# An antibody Fv against a SWIM-type domain, edit by edit

The target is a SWIM-type domain-containing protein from Planctomycetota, and the sequence used here may be just one domain of it. The binding site spreads over several strands, their neighbouring loops and a small piece of helix.

Target sequence: MENVKAPTRTIRLVRPPNADGVGVFCLDIDGKCQFYTFLEIRCEIGGRGFAVHRLGQGELYHVRVGAPENTSCECLGFLRWGRCKHIAGLAALIRKGELPTRL

Starting Fv: VH: QVQLVQSGAEVKKPGASVKVSCKASGYTFTKFVINWVRQATGQGLEWMGWINTKEGGTGYAQKFQGRVTMTRNTSISTAYMELSSLRSEDTAVYYCARYSYSEEYESRAYWGQGTTVTVSS VL: QSVLTQPPSVSAAPGQKVTISCSGSSSNIGRDDVSWYQQLPGTAPKLLIYDDDERPSGIPDRFSGSKSGTSATLGITGLQTGDEADYYCGTIDSSGILEMVFGGGTKLTVL

However plausible they look, all the structures and binding effects described here are computed, not measured. Binder residues carry H: for the heavy chain or L: for the light chain, while unprefixed residues belong to the target. Numbering runs sequentially along each chain and follows no antibody scheme. Each mutant is made from, and compared with, the best design so far, called the baseline.

## Around the target's L55–L60 loop

The first mutant carries L:I92->P in CDR-L3, where the isoleucine rests against F35 and L55. The result is a large predicted loss. The complex can no longer be modelled with confidence, so there are no new contacts to interpret. Proline shortens the side chain and restricts the backbone, and either change could spoil the fit.

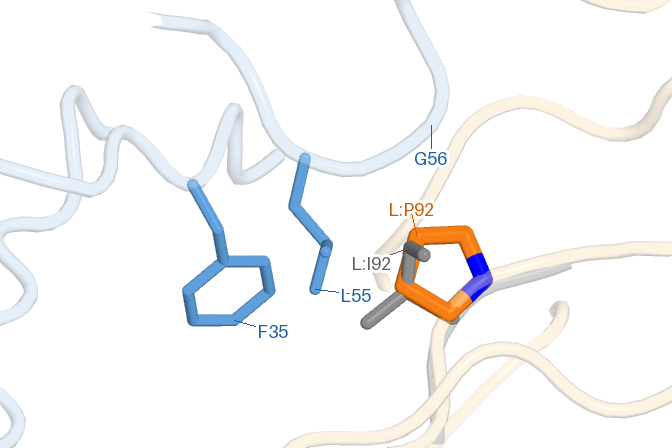
L:I92->P near F35, L55 and G56, with the old side chain in gray, the new one in orange and target residues in blue. Here and below, any dashes link polar atoms that lie close in one sampled model; the text goes by what most predictions agree on, which may be fewer bonds.

In CDR-H3, H:Y101->L replaces a tyrosine that lies against Q57. This edit is predicted to strengthen binding and enters the baseline. Leucine keeps the Q57 contact, although the backbone hydrogen bond between H:Y99 and G58 disappears. A smaller side chain may let the loop settle more comfortably, but the contacts alone do not explain the gain.

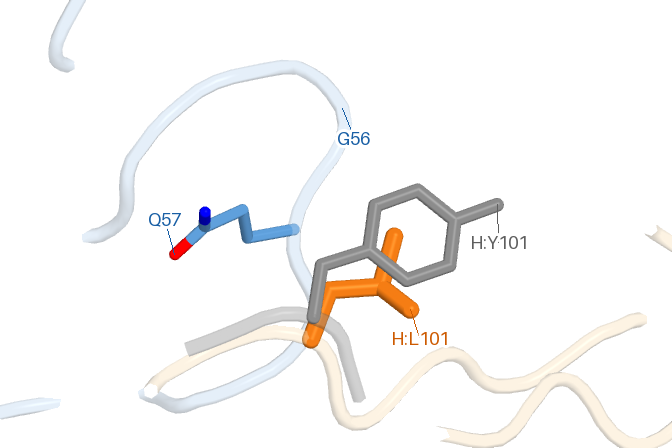
H:Y101->L beside target residues G56 and Q57.

H:V33->Y alters a CDR-H1 valine that touches H53, G58 and L60 and forms a backbone-to-backbone hydrogen bond with G58. The mutant comes out far behind in the prediction, with no reliable binding arrangement. Where the backbones approach this closely, there is probably too little room for an aromatic ring.

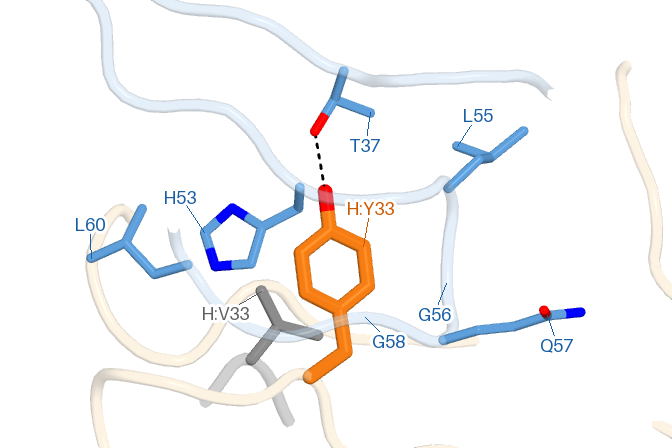
H:V33->Y among target residues including H53, G58 and L60.

Back in CDR-H3, H:S102->K changes a serine that hydrogen-bonds to E59 and Y61 through its hydroxyl, and to E59 through its backbone. The modelled interaction gets weaker. Lysine keeps only the backbone bond and forms no salt bridge with E59, while nearby H:E104 loses its packing against Y61 and C75 and its bond to the L76 backbone. A short, well-placed hydroxyl seems more useful here than a complementary charge on a long arm.

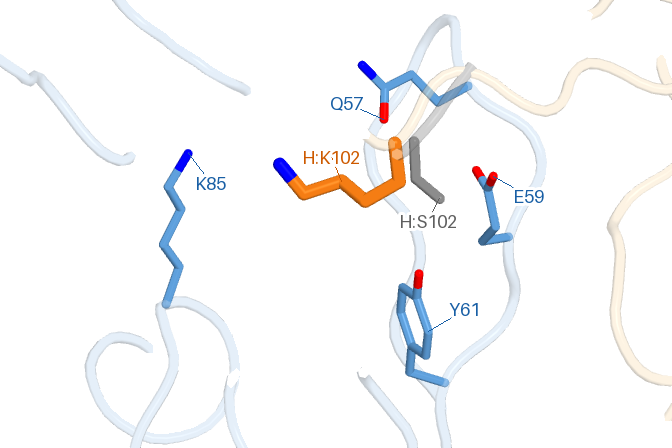
H:S102->K with target residues Q57, E59, Y61 and K85.

## The surfaces facing CDR-H2 and CDR-H3

H:T58->Y sits at the rim of the interface, where the CDR-H2 threonine only grazes N18, D20 and V22. It brings a predicted gain and is carried forward. The tyrosine lies against D20, so extra reach is one possible explanation, though the new contact need not be the cause.

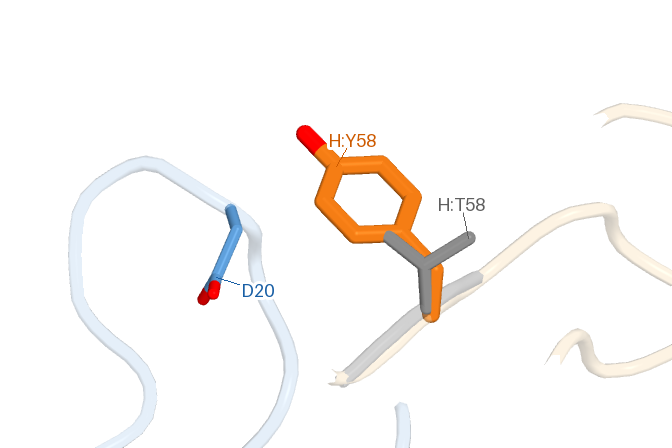
H:T58->Y next to target residue D20.

H:W50->Q exchanges a CDR-H2 tryptophan that covers V22, T37 and H53. Predicted binding weakens sharply, and the Fv's placement on the target becomes uncertain. The broad, rigid indole probably supplies a packing surface that a slender, polar glutamine cannot match.

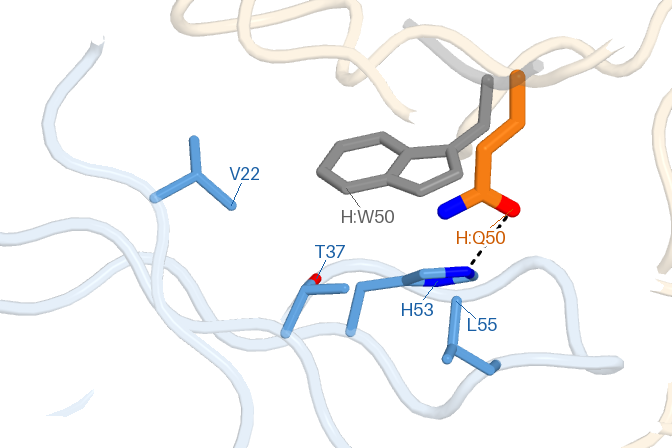
H:W50->Q facing target residues V22, T37, H53 and L55.

H:E104->K reverses a charge in CDR-H3. The glutamate nestles against Y61, C75 and L76, hydrogen-bonding to Y61 and to the L76 backbone. This mutant comes out behind in the prediction. Lysine retains only the packing against L76, and H:L101 and H:S102 lose hydrogen bonds to the target as well. The site appears to call for a hydrogen-bond acceptor, a role that lysine's amino group cannot fill.

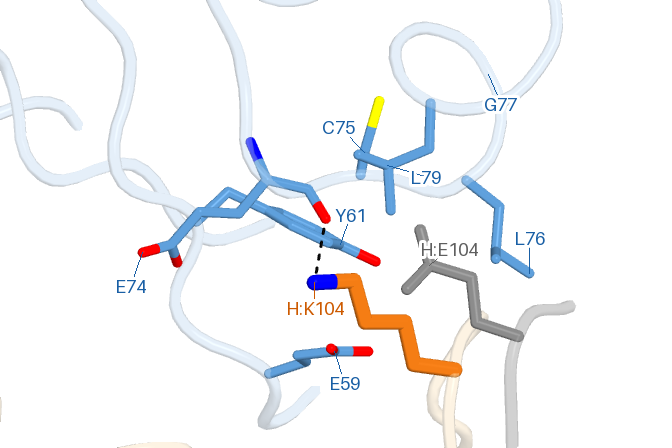
H:E104->K and its target surroundings, including Y61, C75 and L76.

In CDR-H2, H:E55->Y replaces a glutamate that contacts L39 and I41 and hydrogen-bonds to H62. A large predicted loss follows. Yet tyrosine preserves all of these interactions and adds packing against A51 and H62. The contacts do not account for the result, which may reflect the added bulk or the missing negative charge. Touching more of the target does not guarantee a better prediction.

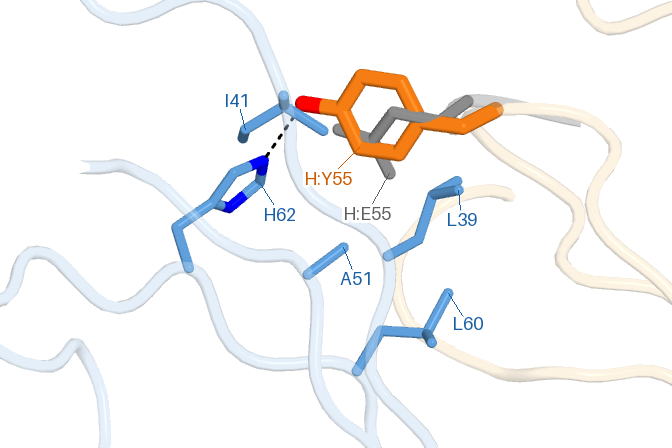
H:E55->Y near target residues L39, I41, A51 and H62.

H:Y105->N takes away a CDR-H3 ring that leans on E59, and is predicted to weaken binding. Asparagine makes its own hydrogen bond to E59, but H:S102 loses its backbone bond to E59 and its bond to Y61. The ring may therefore help hold the neighbouring residues in position.

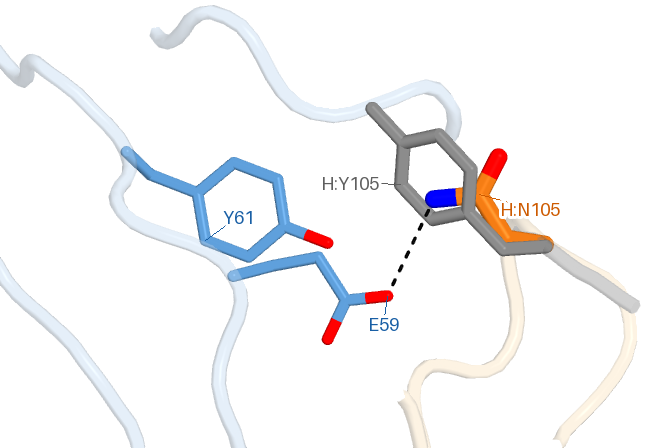
H:Y105->N alongside target residues E59 and Y61.

H:E55->L returns to the glutamate that meets L39, I41 and H62. The modelled interaction becomes much weaker. Leucine fits against L39, I41 and A51 but cannot hydrogen-bond to H62, and CDR-H3 loses some contacts with E59 and Y61. Since tyrosine keeps an H62 bond and also fares badly, that bond cannot be the whole story. Both edits remove the carboxylate, which suggests that this group matters even without an evident salt bridge.

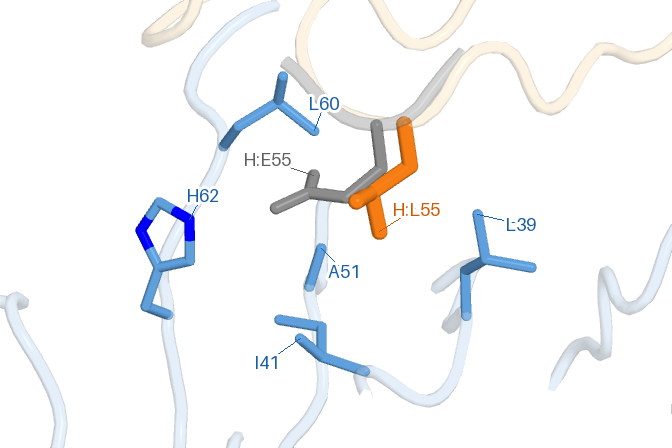
H:E55->L with target residues L39, I41, A51 and H62.

## CDR-L1 and the heavy-chain loops

L:R31->I edits a CDR-L1 arginine that forms a salt bridge with D28, sits near the like-charged R12 and shares a backbone hydrogen bond with C33. The prediction is essentially unchanged, and the baseline keeps arginine. Isoleucine preserves the backbone bond. Removing the charge takes away both an attraction and a repulsion, which may roughly cancel.

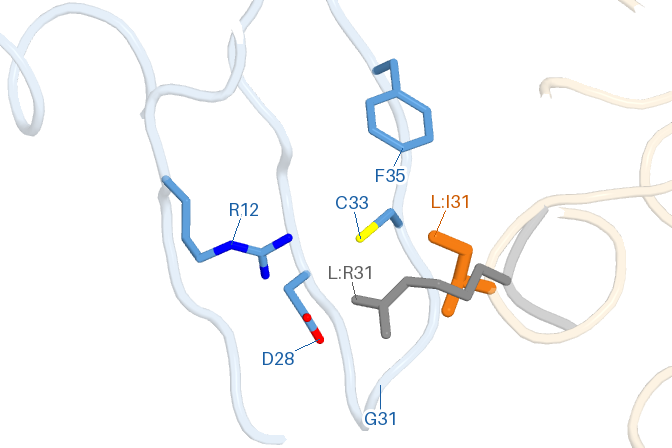
L:R31->I near target residues R12, D28 and C33.

In CDR-H1, H:F32->S replaces a phenylalanine lying across G58 and E59. The edit is predicted to weaken binding greatly. Serine hardly reaches the target loop, and both H:L101 and H:S102 lose hydrogen bonds to E59. The ring probably serves as a contact surface while also bracing E59 where CDR-H3 can engage it.

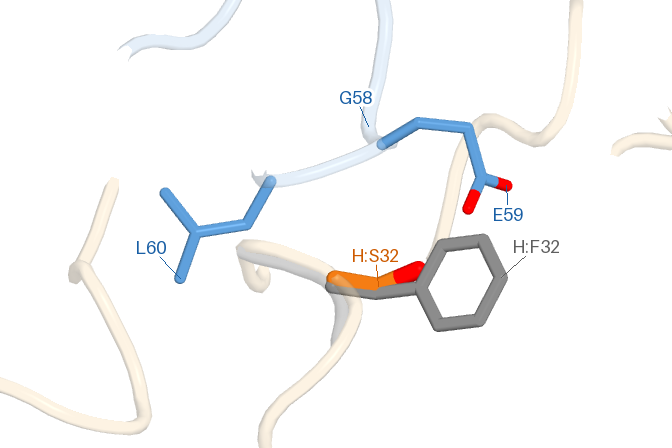
H:F32->S opposite target residues G58, E59 and L60.

H:Y58->K revisits the rim tyrosine that rests on D20. The mutant comes out about level in the prediction, so tyrosine stays. Lysine only brushes N18, D20 and V22, much as threonine does, so packing against D20 cannot by itself explain the preferences here. Lysine might compensate through a loose attraction to the aspartate.

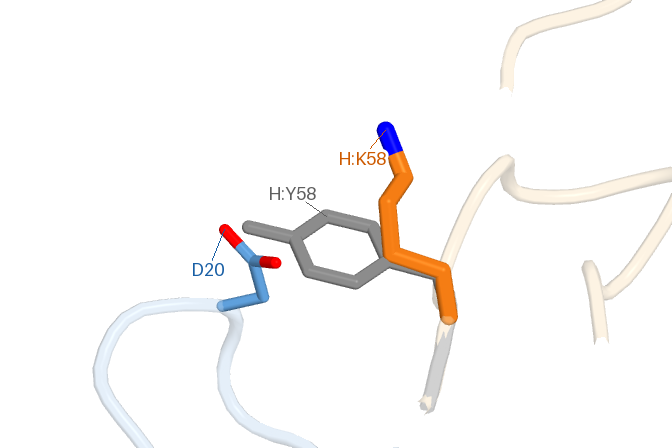
H:Y58->K beside target residue D20.

H:V33->H changes the valine that now touches H53 and G58 and still bonds to the G58 backbone. The predicted loss is large, and no dependable model of the complex emerges. Histidine is smaller than tyrosine but shares its outcome, supporting the idea that this space suits a compact side chain and cannot take a ring.

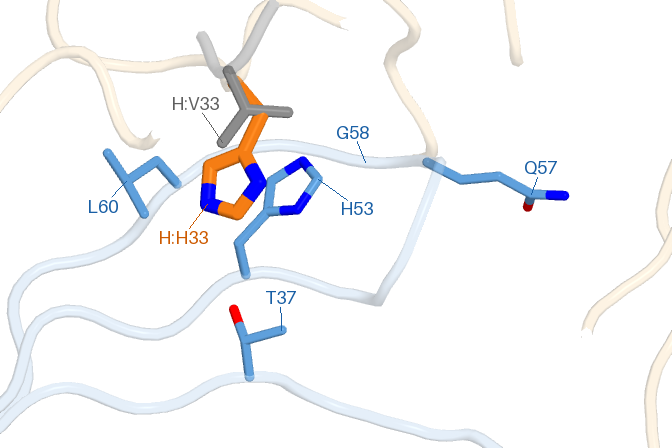
H:V33->H among target residues T37, H53, Q57, G58 and L60.

H:L101->Y restores the starting residue. In the current baseline, the leucine contacts Q57 and its backbone hydrogen-bonds to E59. The reversal falls behind in the prediction. Tyrosine still meets Q57 and the H:Y99 bond to G58 returns, but the backbone bond to E59 is lost, along with the H:S102 bond to Y61. Leucine may thus act indirectly, by allowing a loop shape that suits these polar contacts.

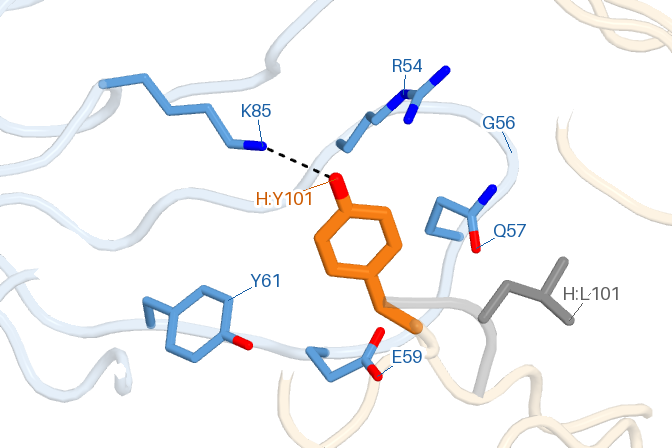
H:L101->Y with nearby target residues, including Q57, E59 and Y61.

## The light chain around F35

In CDR-L3, L:L98->P replaces a leucine in contact with V24 and F35. The modelled interaction gets stronger, and this mutant becomes the baseline. Proline keeps F35 and trades V24 for V14. Its ring may steady a favorable loop shape while still offering a nonpolar surface. The contrast with L:I92->P, in the same loop, shows how much proline's effect depends on position.

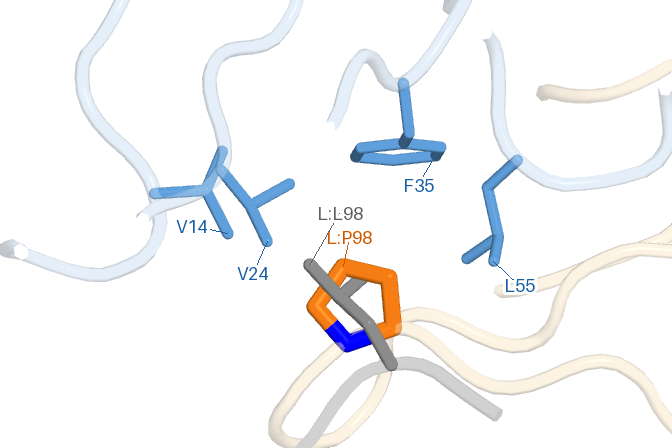
L:L98->P near target residues V14, V24, F35 and L55.

L:D32->A trims a CDR-L1 aspartate that makes only glancing contact with C33 and F35. Predicted binding stays about the same, and the edit is not kept. Alanine is similarly peripheral, which probably explains the indifference. A salt bridge between L:D51 and R54 appears elsewhere, without a clear net benefit.

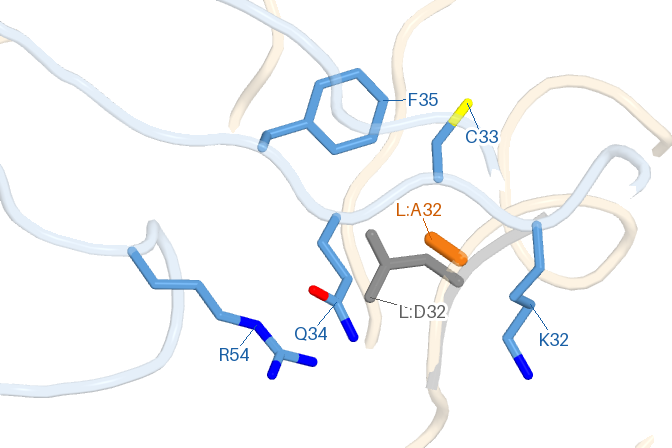
L:D32->A with target residues including C33, F35 and R54.

## The interface as a whole

The best design combines H:T58->Y/H:Y101->L/L:L98->P and comes out far ahead of the start in the prediction, with a confidently modelled interface.

Final Fv: VH: QVQLVQSGAEVKKPGASVKVSCKASGYTFTKFVINWVRQATGQGLEWMGWINTKEGGYGYAQKFQGRVTMTRNTSISTAYMELSSLRSEDTAVYYCARYSLSEEYESRAYWGQGTTVTVSS VL: QSVLTQPPSVSAAPGQKVTISCSGSSSNIGRDDVSWYQQLPGTAPKLLIYDDDERPSGIPDRFSGSKSGTSATLGITGLQTGDEADYYCGTIDSSGIPEMVFGGGTKLTVL

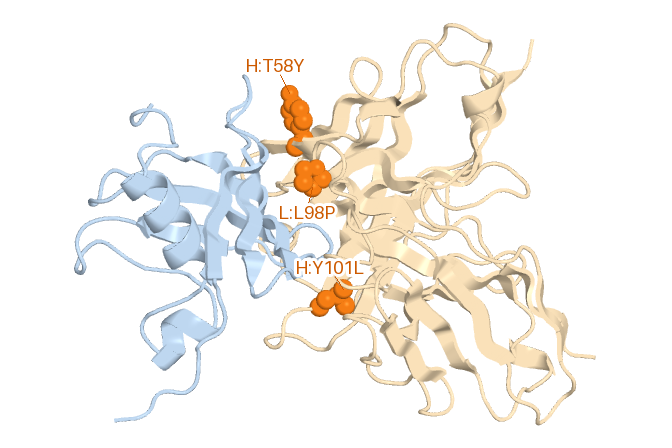
The whole final complex, with the target in pale blue, the binder in pale orange and the side chains that differ from the start as orange spheres.

The predictions favor a binder that fits closely around the target's L55–L60 loop and the adjoining strands. That fit appears to rest on broad aromatic side chains at H:F32 and H:W50, a compact one at H:V33 and a branched nonpolar one at L:I92. The preferred polar groups are glutamate at H:E55 facing H62, a small hydroxyl at H:S102 for E59 and Y61, and glutamate at H:E104 for Y61 and the L76 backbone. Leucine at H:101, the ring of H:Y105 and proline at L:98 are favored in supporting roles.

The edges allow more freedom: tyrosine and lysine fare similarly at H:58, L:31 tolerates isoleucine, and L:32 tolerates alanine. The predictions argue against rings at H:33, proline at L:92, lysine at H:102 or H:104, and smaller polar replacements for the central aromatics. They also disfavor trading H:E55 for a more hydrophobic residue, even one that touches more of the target.